A catalytic cysteine, set among a tryptophan and several tyrosines, marks the site studied here on bacterial peptide methionine sulfoxide reductase MsrA, an enzyme that repairs oxidized methionine. A 71-residue minibinder was varied against it, each mutant being compared with the template, the best design up to that point. All structures and binding outcomes were computational predictions rather than measurements.

Target sequence: MKKILLTLILTFTLFGDSKPMQENNTKKAYFAGGCFWGVEYHFEKLPGVIEANSGYMGGNTPNPTYQTISTGTTGHVEAVEVIYNPKKISFEELAKLFFEIHDPTQANGQGPDIGSQYLSYIFYNNENEKNISQNLIDILESKNYKVATKLSPITTFYIAEEYHQNYYKVKRQKPYCHVYKKRF

Starting binder: MKIVEEVKNKTAEELLKELKEYLDKGYDEITFILERPEVYGKALQQHAEALFPGKIDAEVKGDKVIVRVKR

The binder's second helix supplied most of the starting interface, and the first mutant altered it with Y40F. The tyrosine had packed against target P112. The substitution was predicted to impair binding severely, leaving no reliable pose. Only a hydroxyl had been removed, and it had made no apparent hydrogen bond to the target, so the contacts did not explain the loss.

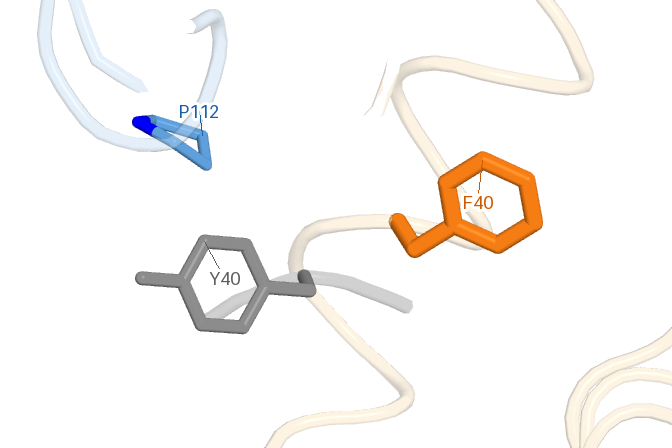
Y40F near target P112, laid onto the template's pose, with the old side chain gray, the new one orange and target residues blue. In every panel, a dashed line is a polar contact in that particular model; a bond that most other predictions lack is treated as absent in the text.

Q46W replaced a glutamine in the same helix that packed on target W37 and Y176 and hydrogen-bonded to Y168 and Q173. The mutant came out about level in the prediction and was not adopted. Tryptophan lost both hydrogen bonds but lay against all four residues and target K171, so broader packing may have compensated.

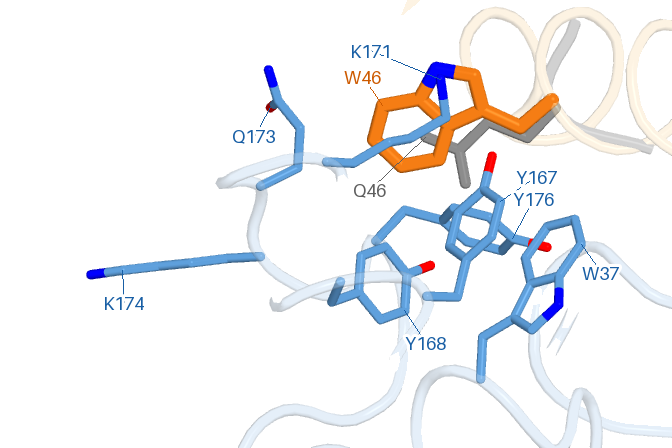
Q46W among target W37, Y168, K171, Q173 and Y176.

A12S and A43K were made together. Binder A12, in the first helix, only grazed target P112 and I114, whereas A43 packed on P112 and Y176. The pair was far inferior by the score and could not be placed confidently. A long, charged lysine may have fitted poorly between two rings, although the serine could also have contributed.

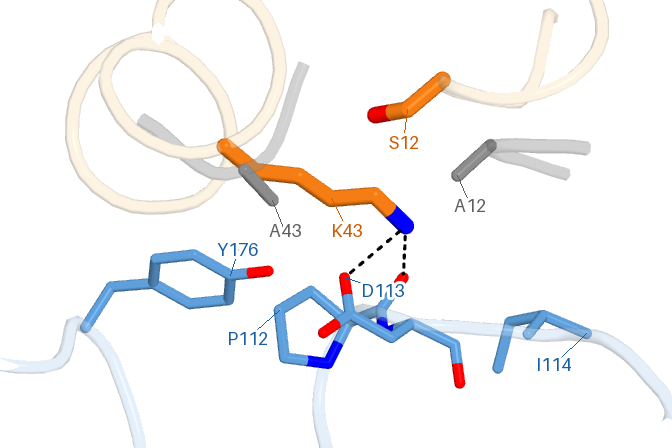
A43K and A12S near target P112, I114 and Y176.

A50L enlarged a second-helix alanine that rested against target W37, Y66 and Y163. It came out far behind in the prediction, with no dependable pose. The aromatic cluster probably offered too little room for leucine.

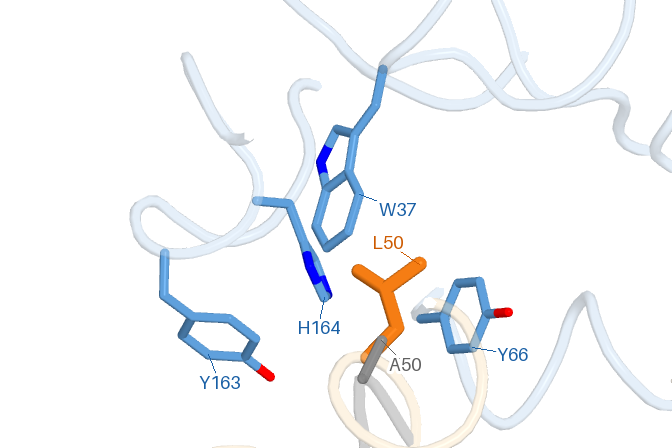
A50L beside target W37, Y66 and Y163.

The next mutant combined A50I, facing that cluster, with V39Y, at a binder position that scarcely reached target P112. Predicted binding fell sharply, and the placement was again uncertain. Crowding by isoleucine was plausible, but its effect could not be separated from that of the tyrosine.

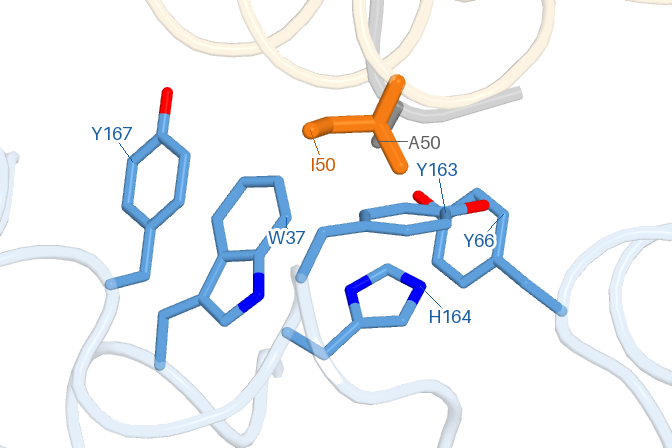
A50I beside target W37, Y66, Y163 and Y167.

A50S added just a hydroxyl to the methyl group lying against the three target rings. This too was predicted to impair binding greatly and gave no trustworthy pose. Size alone seemed an insufficient explanation; burying a polar group there may also have been costly.

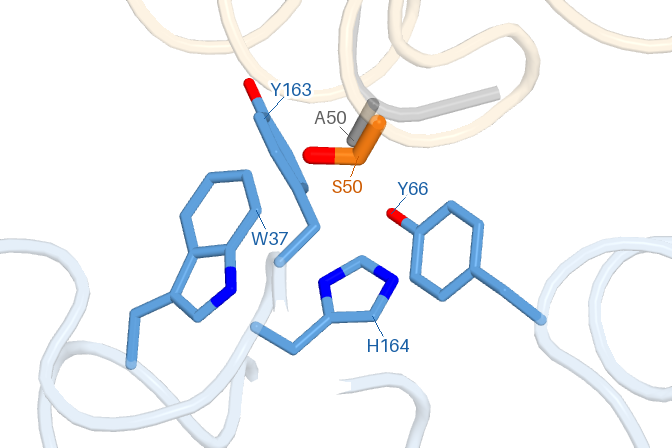
A50S facing target W37, Y66 and Y163.

Y40R was paired with L51S. Binder Y40 contacted target P112, while L51, late in the second helix, packed on target Y66 and Q67 and formed a backbone hydrogen bond with Q67. The mutant was much inferior by the score, and no convincing complex emerged. Serine would offer far less nonpolar surface than leucine, but either substitution could have been responsible.

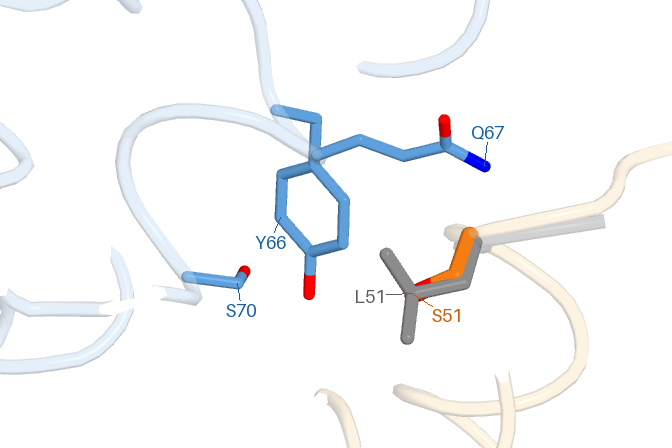
L51S near target Y66, Q67 and S70.

E13M and A43M introduced two methionines. In the first helix E13 had touched target T71, and in the second A43 had packed on target P112 and Y176. The mutant came out behind in the prediction. Both methionines kept those partners, but binder T11 lost its packing on target I114, and binder H47 its packing on target C35 and D113. The added bulk may have shifted the binder.

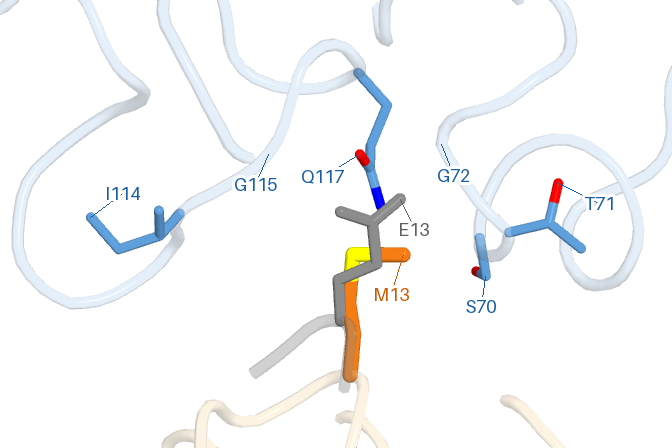
E13M near target T71, I114 and Q117.

E13N, alone, exchanged the glutamate beside target T71 for a shorter, neutral amide. It was predicted to improve binding and became the template. Asparagine gave up T71 and hydrogen-bonded to target Q117, while binder K42 gained packing on target Y176. An amide can both donate and accept hydrogen bonds, which probably suited this polar edge of the site.

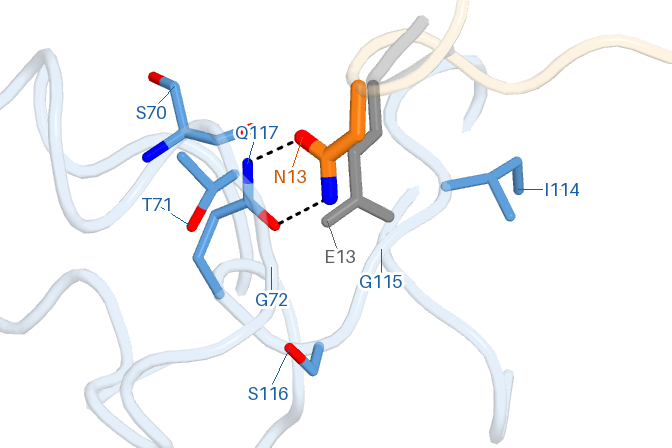
E13N near target T71, I114, G115 and Q117.

Y40F was tried again on the new template, where the tyrosine still lay against target P112. Once more it came out far behind in the prediction, without a reliable pose. The repeat strengthened the case for tyrosine but left the reason unclear.

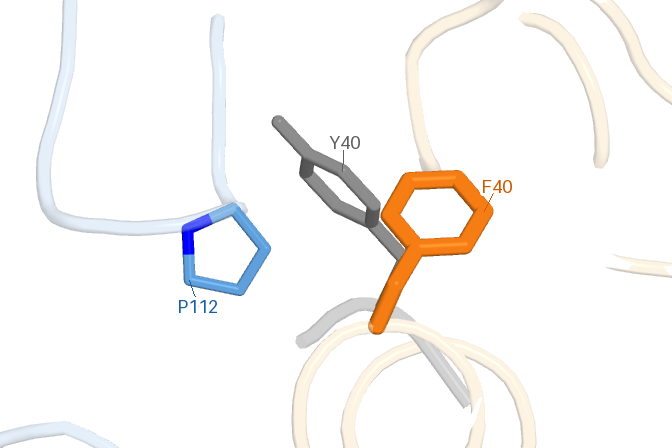
Y40F beside target P112.

A43I and H47Y changed successive turns of the second helix. A43 packed on target P112 and Y176; H47 packed on target C35, D113 and Y118 and hydrogen-bonded to Y66, D113 and Y176. The mutant was markedly inferior by the score, with no settled placement. Two larger side chains may have crowded the center of the site and disrupted the histidine's polar network.

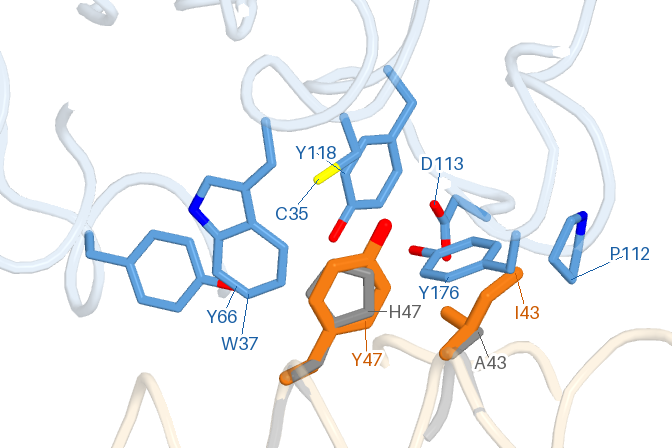
H47Y and A43I, laid onto the template's pose, among target C35, Y66, P112, D113 and Y176.

Y40R was next combined with A50G, altering the binder's contacts with target P112 and with the aromatic cluster. The pair was predicted to impair binding. Arginine still packed on P112, now joined by binder V39, but glycine barely reached the cluster. Removing the methyl probably left a gap and may have loosened the helix, though the arginine's share was unknown.

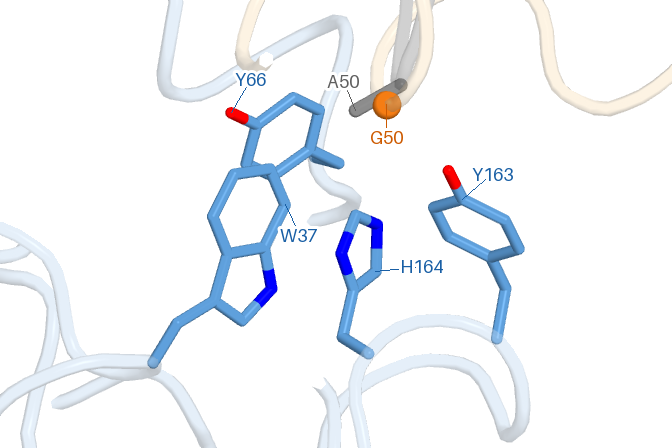
A50G facing target W37, Y66, Y163 and H164.

K42R and P53I were introduced together. Binder K42 packed on target Y176, and P53, in the loop after the second helix, on target Y163. This mutant came out ahead in the prediction, and both substitutions joined E13N in the template. Each retained its packing partner, and arginine added a hydrogen bond to the backbone of target K174. That bond was a plausible source of the gain, but isoleucine may also have helped.

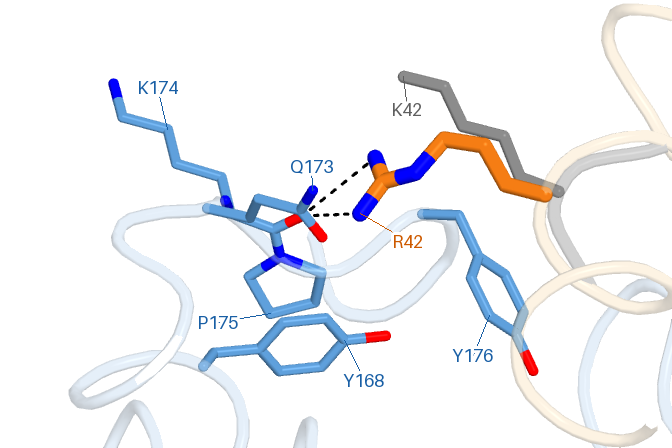
K42R near target K174, P175 and Y176.

R42E and Q46E placed two acids on the second helix. R42 had engaged target K174 and Y176, while Q46 packed on target W37, Y167 and Y176 and hydrogen-bonded to Y168 and Q173. Predicted binding dropped steeply, and no credible pose remained. Glutamate could not donate arginine's hydrogen bond, and two neighboring negative charges may have been unfavorable against the rings.

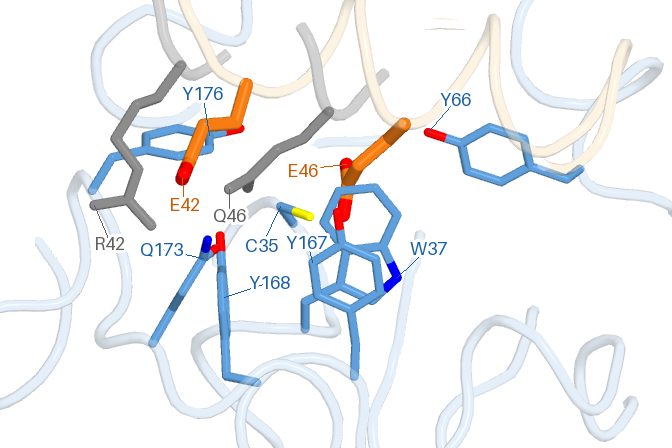
R42E and Q46E, laid onto the template's pose, near target W37, Y168, Q173 and Y176.

V39A and Q46R changed the binder's marginal contact with target P112 and its glutamine bonded to target Y168 and Q173. The mutant was far inferior by the score. A39 remained peripheral. R46 kept the bond to Y168 but lost Q173 and Y167, and it bonded to the backbone of target K174 while binder R42 ceased to. The arginines may have competed for one partner, although V39A was not tested alone.

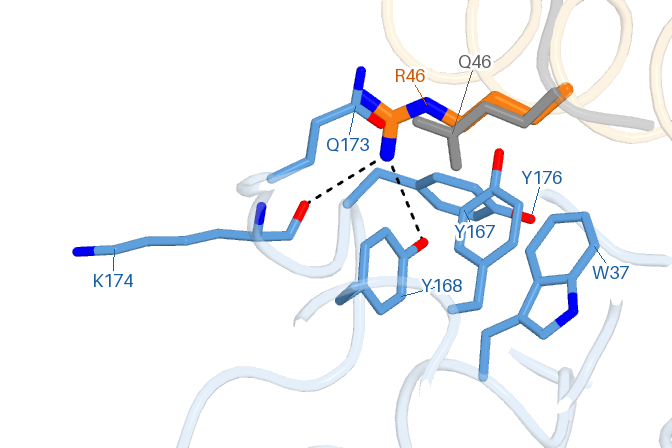
Q46R near target Y168, Q173, K174 and Y176.

Q46V and I53V shortened that same glutamine and the loop residue resting on target Y163. The pair came out far behind in the prediction. Both valines kept their packing partners, and binder R42 gained a bond to target Q173, but position 46 lost both hydrogen bonds. Binder H47 also lost contact with target W37, and binder A50 with Y163. Unlike tryptophan, valine probably had too little surface to compensate for the missing bonds.

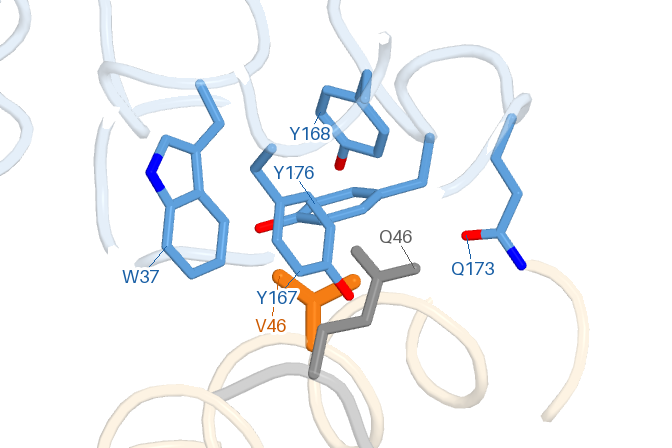
Q46V among target W37, Y167, Y168, Q173 and Y176.

Q46E was then paired with A50I, changing two binder residues that both touched target W37 within the aromatic cluster. The combination was predicted to impair binding heavily. Glutamate kept the bond to target Y168 but lost Q173 and Y167, while isoleucine reached Y167 in addition to alanine's three partners. An ill-placed charge, a tight fit or both may have outweighed that extra contact.

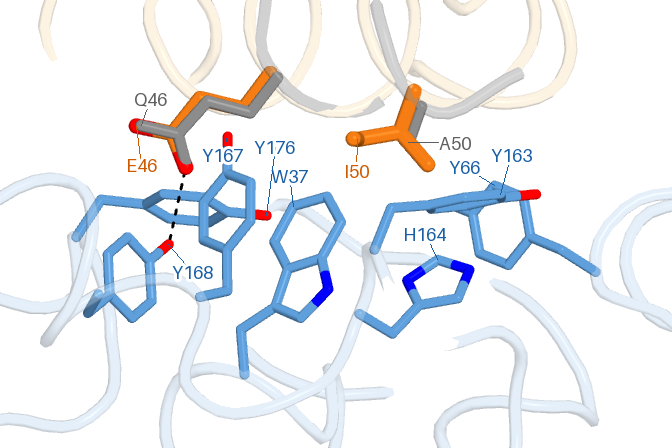
Q46E and A50I among target W37, Y66, Y163, Y167 and Y168.

A12P was combined with H47K. Binder A12 had no persistent target contact, whereas H47 packed on target C35, W37, D113 and Y118 and hydrogen-bonded to Y66, D113 and Y176. The mutant was superior by the score and became the template. Lysine formed a salt bridge with D113 and kept C35, Y118 and the bond to Y176, although it lost W37 and Y66, and binder Q46 no longer packed on Y176. Proline only brushed target P112. The charge pair was the likelier cause, but proline might have helped by stiffening the start of the first helix.

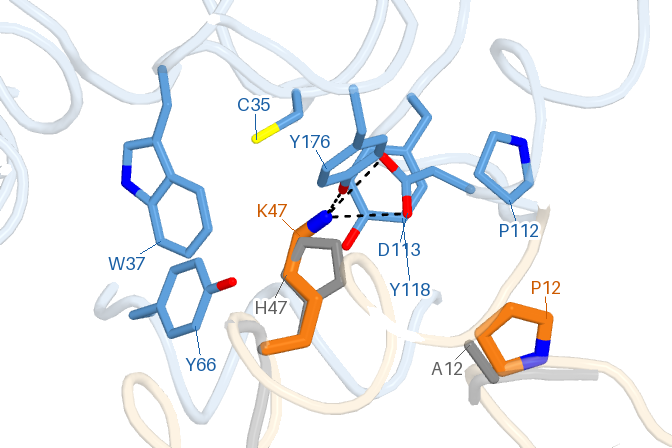
H47K and A12P near target C35, P112, D113, Y118 and Y176.

This was the best design overall. Carrying A12P, E13N, K42R, H47K and P53I, it came out far ahead of the start in the prediction, with a confidently modelled interface.

Final binder: MKIVEEVKNKTPNELLKELKEYLDKGYDEITFILERPEVYGRALQQKAEALFIGKIDAEVKGDKVIVRVKR

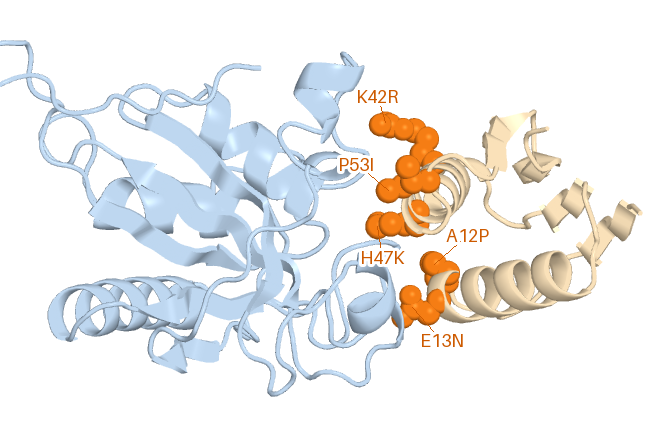
The final complex, with the target pale blue, the binder pale orange and the side chains that differ from the start as orange spheres.

The predictions favored a helix that combined close packing with a few polar anchors. At binder position 47 they favored lysine paired with target D113, and at 42 arginine reaching the backbone of target K174, though each arrived with a second substitution. Position 46 suited glutamine bonded to target Y168 and Q173, with tryptophan about equal on the starting design. Alanine was preferred at 50, against target W37, Y66 and Y163, and at 43, against P112 and Y176.

Around that core, the best design kept Y40 on target P112, with nonpolar L51 on target Y66 and Q67 and I53 on Y163. Binder T11 packed on target I114, and the short amide of N13 ended up bonded to that residue's backbone. The predictions disfavored phenylalanine at 40 and larger or polar side chains at 50. On the less direct evidence of double mutants, they also disfavored bulk at 43, an acid at 42, a charge or valine at 46, tyrosine at 47, glycine at 50 and serine at 51.